# Fitting a nanobody to an archaeal BFD-like protein

The surface this nanobody covers is a patch of helices and loops, mixing hydrophobic and charged side chains, on an archaeal BFD-like [2Fe-2S]-binding domain-containing protein.

Target sequence: MTSTVKVNMRVCDKKCRITATHKENGDLIEIVSDCSKLQKMGEDLKEVSSDDIMDVYHSRIMSPEVRGNVCFECLAVPAVFNAAWLEEGMISKNLARKSGSNSVEFDEL

Starting nanobody: QLQLVESGGGLVQAGGSMRLSCAASRNIADYAMGWHRQAPGKQRELVAKIFRTRIHYADSVKGRFTISRDNTKNTVYLQMNSLKVEDTAVYYCAAFTPQLGYRYWGQGTQVTVSS

In silico complex, binder last:
């Protein structure tokens, strides 16, 4: 089984698709993007362990070695967690379907 | 606030068996639950975890330990068979959900395996 999330970064006009596939000790991760920084992260993050997704503050996902030059404002990094949590059933698929998306919207500028 | 209380630890002879319990203060059906252990001078390590129907064991305990849960009692168990001296450690119960972002830990229960 697999779970996929999409990220649309309007500020830099880049898109990203992140797929998590269940495995015994975590998830396989695929990052497909037209952003070169996210492509590089995808080469360095082929899988995540259970520890990587169950402790966000010490996760390899957040490490300098994995993130590299990915912009801190980019929603793709939290999207990796969401894809893995969705695949592992830690986010309700019914709730995800009903909600469609989460967003950060610029307001009162 | 979730509270986790481990029990069932103690002294046991090598080759023996022991069952640990982790009582939770609320419903844990939607929590990823696990057992970890920490021997003196070593880092805490995963022993077993259970989430819904998915179960995983560390290689060092496969075939000897069994994790299970009883959601009606809000309790997770670790059945430990064929115990070895190297199983000596403090055993911790852990719980996780994405809303928390990190694992919540119990206070631990000592397991001592003597030769």
């Amino acid at each position: 089984m697999t779970s996929t999330v999409k990220v649309n970064m309007r500020v830099c006009d880049k898109k990203c698709r992140i797929t998590a596939t269940h495995k015994e000790n975590g998830d396989l991760i695929e990052i497909v993007s037209d952003c070169s920084k996210l492509q590089k992260m995808g080469e360095d993050l082929k899988e995540v362990s259970s520890d990587d997704i169950m402790d966000v503050y010490h996760s390899r996902i957040m490490s300098p070695e994995v993130r590299g030059n990915v912009c801190f404002e980019c929603l793709a990094v939290p999207a990796v967690f969401n894809a893995a949590w969705l695949e592992e059933g830690m986010i309700s698929k019914n709730l995800a379907r009903k909600s469609g998306s989460n967003s950060v919207e610029f307001d009162e500028l | 606030q979730l509270q986790l209380v481990e029990s069932g630890g103690g002294l046991v002879q090598a080759g023996g068996s022991m069952r640990l319990s982790c009582a939770a203060s609320r419903n844990i059906a939607d929590y990823a639950m696990g057992w970890h252990r920490q021997a003196p001078g070593k880092q805490r390590e995963l022993v077993a975890k259970i989430f819904r129907t998915r179960i995983h064991y560390a290689d060092s305990v496969k075939g000897r330990f069994t994790i299970s849960r009883d959601n009606t009692k809000n309790t997770v168990y670790l059945q430990m068979n064929s115990l070895k001296v190297e199983d000596t450690a403090v055993y911790y119960c852990a719980a996780f959900t994405p809303q928390l972002g990190y694992r919540y830990w119990g206070q631990g229960t000592q397991v001592t395996v003597s030769s």

All structures and effects here come from comparing computed models, and none is measured. Numbering runs sequentially along each chain, not by an antibody scheme, and residues are the nanobody's unless marked as the target's. Each step mutates the baseline, the best design so far.

## 1. What does F96M/R103F do in CDR3?

Predicted affinity decreases sharply. In the baseline, F96 rests against target M54, W85 and M90, while R103 forms a salt bridge with target D51. The variant gives up both that ring and that charge and has no reliable placement, so either mutation could be responsible.

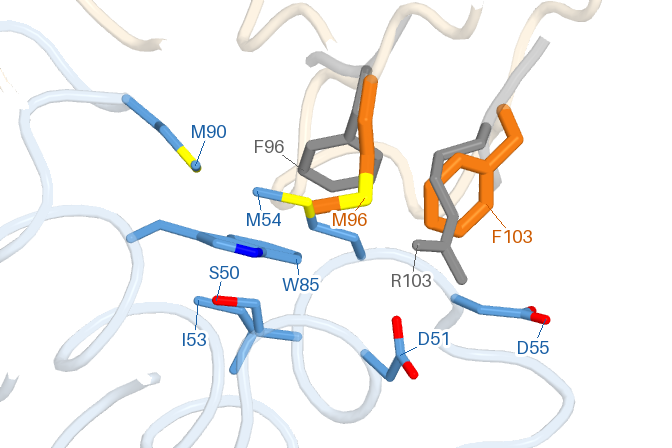
F96M/R103F overlaid on the baseline pose, with old side chains gray, new ones orange and target residues, including D51, M54, W85 and M90, blue. Each close-up shows one of several predicted models, with close polar atoms joined by dashes; the description keeps to bonds found in a majority of the models.

## 2. How does F96Y/Y102I fare?

The calculation strongly disfavors it, finding no dependable binding mode. Tyrosine adds a hydroxyl to the hydrophobic contact at 96, and isoleucine removes the ring that lies against target Y57. Burying a polar group and losing aromatic packing are both plausible costs.

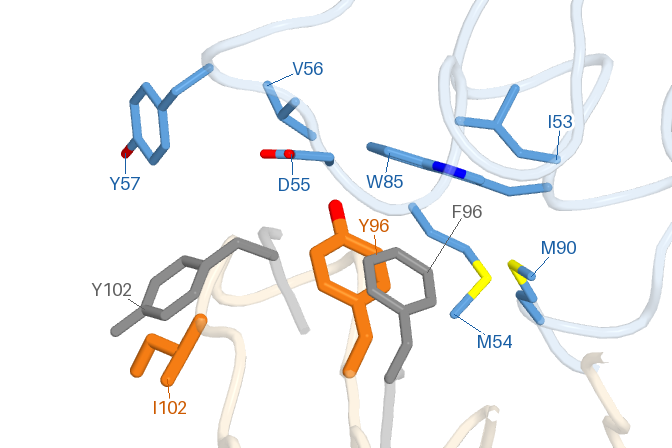
F96Y/Y102I beside target M54, Y57, W85 and M90.

## 3. What follows from reversing a CDR2 charge with R52E?

This mutation is expected to enhance affinity and joins the baseline. R52 only grazes target G89, whereas E52 sits against target S92 and hydrogen-bonds to it, a natural role for a carboxylate. The nanobody also shifts: K49 leaves target S50 for a salt bridge and hydrogen bond with target E88, and F51 trades target E88 for I91. The gain may reflect this whole rearrangement.

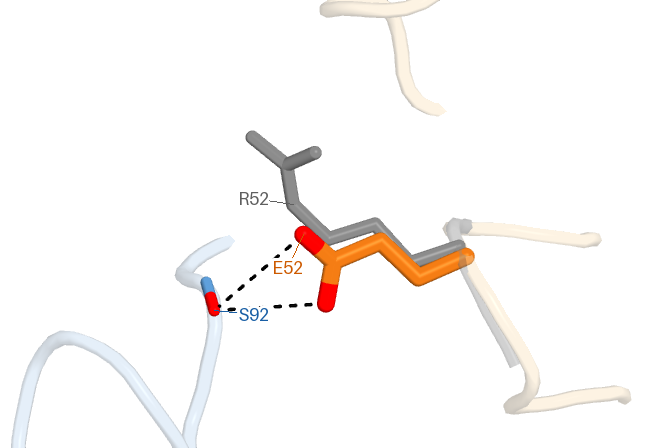
R52E next to target S92, with the old binder superimposed on the new pose.

## 4. What happens with R54F/R103K?

A large drop in affinity is predicted, and the placement becomes uncertain. R54 in CDR2 sits near the like charge of target K93, but also hydrogen-bonds to the backbone of target I91, which a phenylalanine side chain cannot do. Lysine keeps the charge at 103 but may meet target D51 and M54 differently.

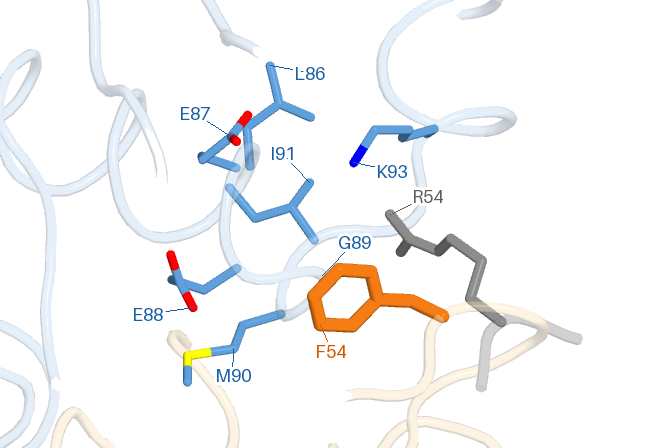
R54F among target G89, I91 and K93.

## 5. Does K49D/E52N make a difference?

Predicted affinity is about unchanged, and the baseline stays. D49 loses the salt bridge to target E88, and N52 the hydrogen bond to target S92. The nanobody shifts so that R54 pairs with target E88 and hydrogen-bonds to target H22, which may compensate.

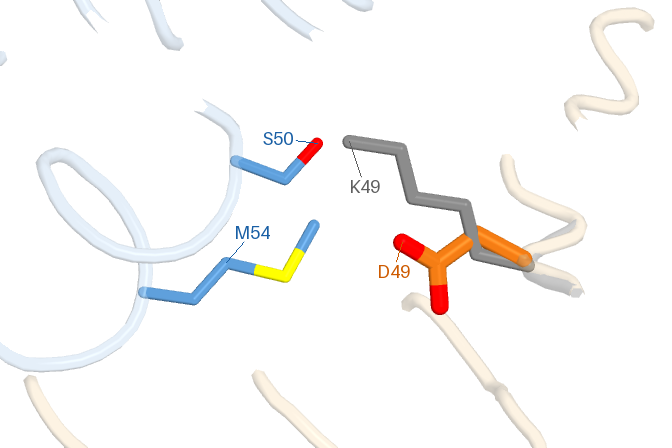
K49D near target S50 and M54, with the old binder superimposed on the new pose.

## 6. What does F96V do alone?

It is expected to reduce affinity greatly, and no convincing complex emerges. This single mutation shows that position 96 matters in its own right. Valine is hydrophobic too, but probably too short to span target M54, W85 and M90.

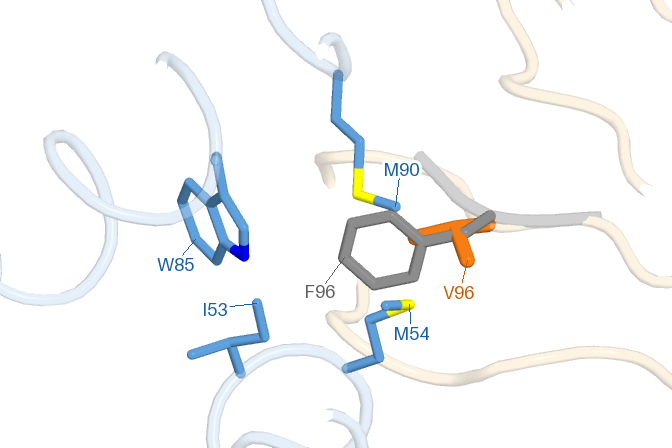
F96V overlaid on the baseline pose, facing target M54, W85 and M90.

## 7. How is the polar pair A32S/F96N received?

It is heavily disfavored by the calculation, with no settled pose. A32 in CDR1 only brushes target G89 and M90, while asparagine puts a small amide where F96 covers hydrophobic side chains. Given step 6, F96N is the likelier cause, though it is not isolated here.

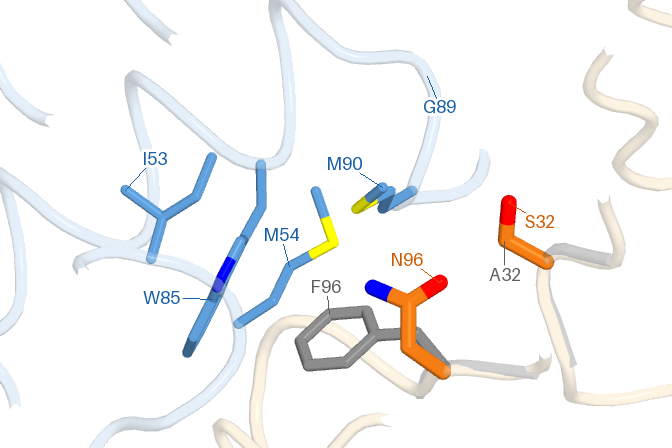
A32S/F96N overlaid on the baseline pose, near target M54, W85, G89 and M90.

## 8. What comes of G101D/R103K?

Predicted affinity falls steeply, and the variant cannot be placed reliably. G101 makes a backbone-to-backbone hydrogen bond with target V56, a close approach that a side chain might disturb. R103K also appears in step 4, however, so it could share the blame.

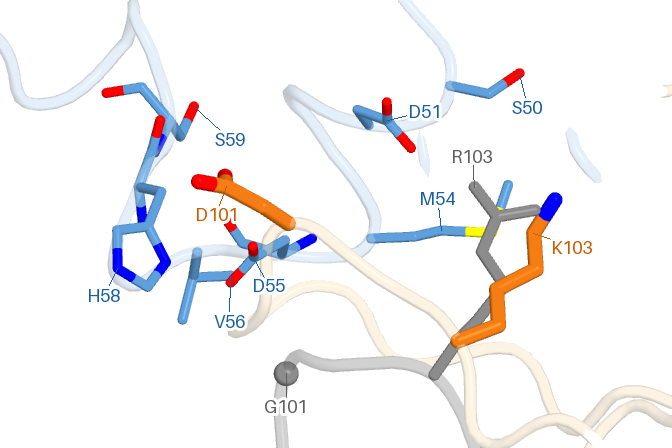
G101D/R103K overlaid on the baseline pose, along target D51, M54, D55 and V56.

## 9. Where does A29I/F51Y lead?

It leads to much lower predicted affinity. Position 29 makes no lasting contact before or after. F51 lies against target M90, I91 and S92, whereas Y51 meets target G89 and M90, and K49 loses its hydrogen bond to the backbone of target E88. The added hydroxyl may unseat the ring.

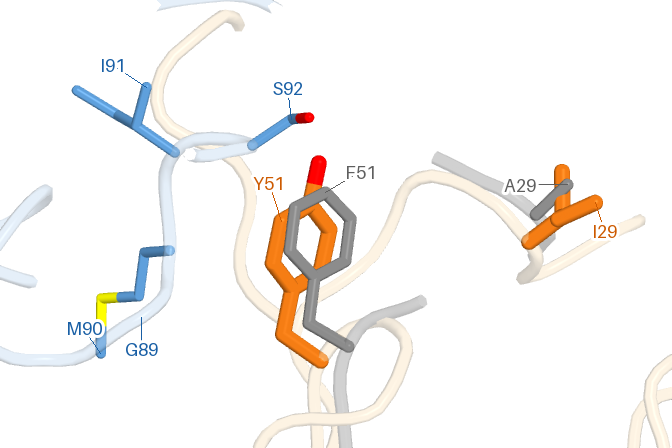
A29I/F51Y with target G89, M90, I91 and S92.

## 10. What is the effect of E52L?

The calculation disfavors it by a wide margin. Leucine cannot hydrogen-bond to target S92 and hardly reaches target G89, and F51 loses target I91 and S92. Since step 5 gives up the same hydrogen bond at no net cost, the trouble may be a nonpolar side chain here, or too little compensation elsewhere.

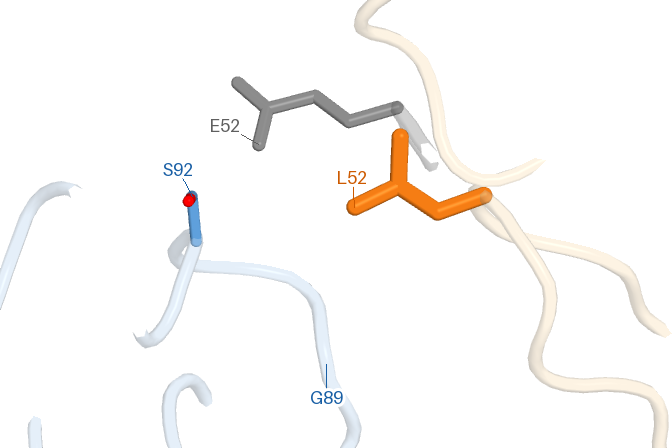
E52L near target G89 and S92.

## 11. What does A29I/A32V do in CDR1?

Predicted affinity increases, and both mutations are carried forward. Valine's extra methyl groups let it nestle against target M90, which alanine scarcely reaches, and K49 now touches that methionine too. I29 still has no steady partner, so A32V is the more plausible contributor, although it is not tested alone.

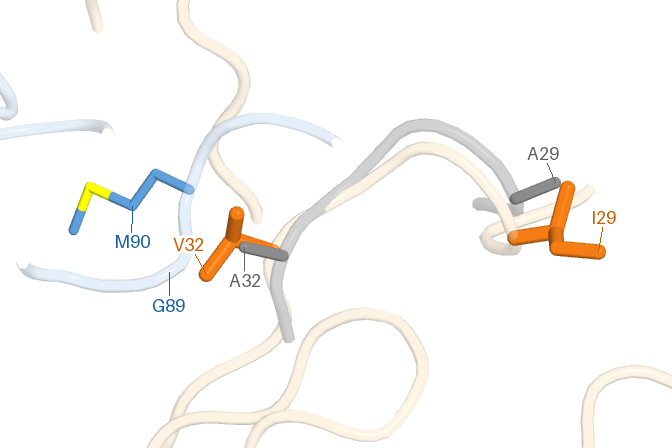
A29I/A32V with target G89 and M90.

## 12. How does K49F/R103D compare?

It is expected to reduce affinity severely, leaving no trustworthy pose. Phenylalanine cannot reproduce the salt bridge and hydrogen bond from K49 to target E88, and aspartate would face target D51 with a like charge. Replacing two positive residues beside these acids may be too costly.

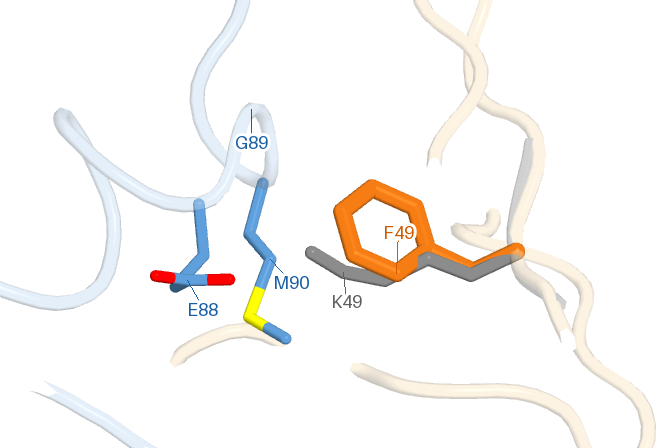
K49F overlaid on the baseline pose, beside target E88, G89 and M90.

## 13. What about G101V/Y102F?

Computed affinity decreases greatly, and the binding mode is unresolved. Phenylalanine retains a ring to offer target Y57, so suspicion falls more on valine, whose branched side chain could hinder backbone pairing with target V56.

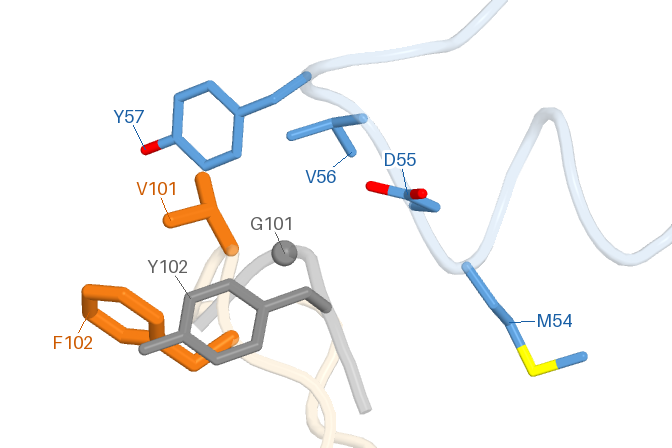
G101V/Y102F overlaid on the baseline pose, by target V56 and Y57.

## 14. What happens when H56S/R103A shortens two side chains?

The pair is favored by the calculation and enters the baseline. S56 gives up histidine's contact with target H22. A103 loses the salt bridge to target D51, but its backbone hydrogen-bonds to that of target M54. Elsewhere, Y102 gains target D55, and framework residues H36 and L46 reach target M54 and N25, respectively. Less bulk may let the surfaces settle closer, though neither mutation can be credited alone.

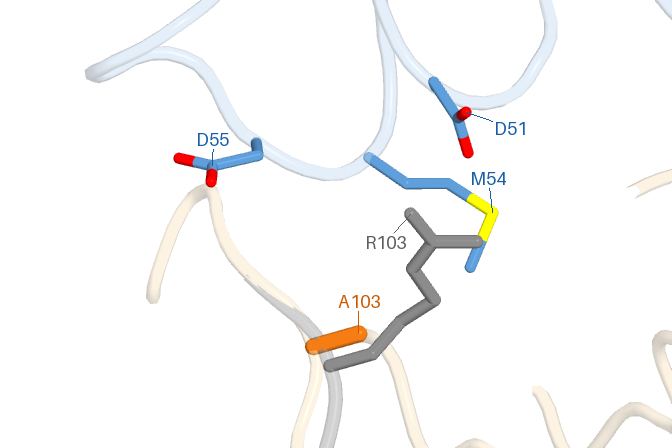
R103A beside target D51, M54 and D55.

## 15. How does G101I/A103I turn out?

Predicted affinity is far lower, with no clear placement. Both baseline residues bond through their backbones, to target V56 and M54 respectively, and bulky isoleucines may crowd that pairing.

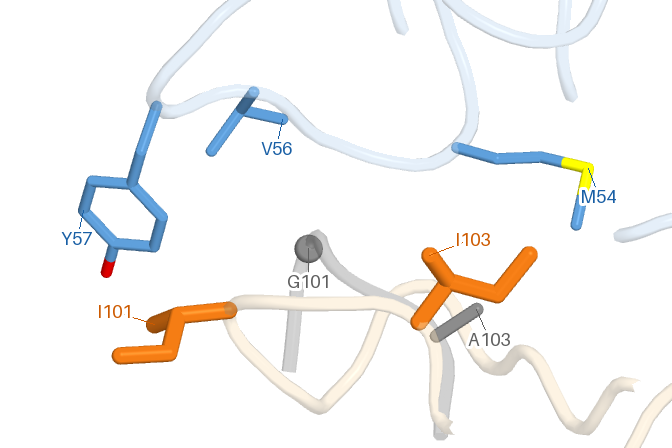
G101I/A103I overlaid on the baseline pose, along target M54, V56 and Y57.

## 16. What results from F96M/G101W?

A large loss of affinity is expected, and the model finds no firm pose. Flexible methionine replaces the ring against target M54, W85 and M90, while tryptophan adds bulk beside target V56. Either could upset CDR3.

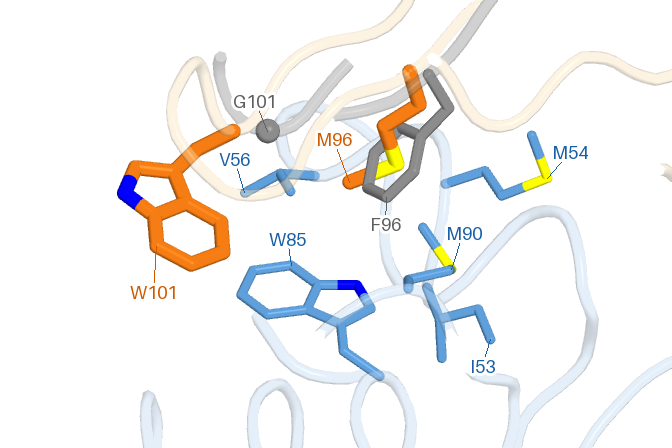
F96M/G101W among target M54, V56, W85 and M90.

## What does this target want from a binder?

The best design comes from step 14 and carries A29I/A32V/R52E/H56S/R103A. Its predicted affinity is far above that of the start, and its interface is modelled with confidence.

Final nanobody: QLQLVESGGGLVQAGGSMRLSCAASRNIIDYVMGWHRQAPGKQRELVAKIFETRISYADSVKGRFTISRDNTKNTVYLQMNSLKVEDTAVYYCAAFTPQLGYAYWGQGTQVTVSS

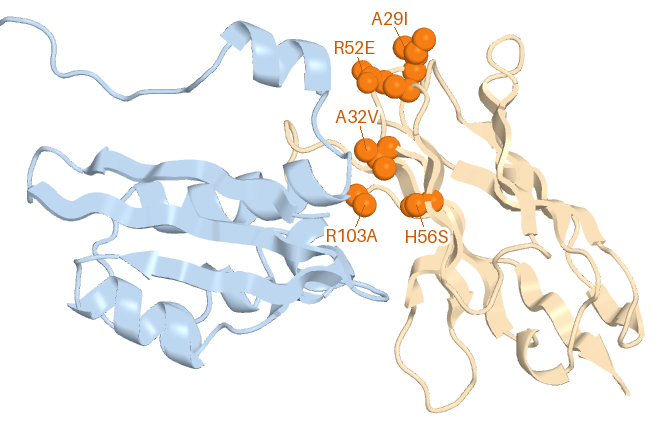
The final complex, with the target pale blue, the nanobody pale orange and side chains that differ from the start as orange spheres.

The predictions favor hydrophobic cover for target M54, W85 and M90, centered on F96 and supported by P98, F51 and V32. They also favor small residues at 101 and 103, where CDR3 pairs with the backbone of target V56 and M54, and a ring at 102 against target Y57. The salt bridge from 103 is dispensable, and in the final model framework R44 pairs with target D51.

Around this core, the preferred side chains are polar: E52 against target S92, K49 paired with target E88, and R54 bonding to the backbone of target G89 and I91. Step 5 suggests that other polar arrangements can serve about as well.

The clearest things to avoid are valine at 96 and leucine at 52, each disfavored alone. Every other variant that replaces F96, and every one that replaces G101, F51 or R54, is also predicted to bind far more weakly, though each carries a second mutation.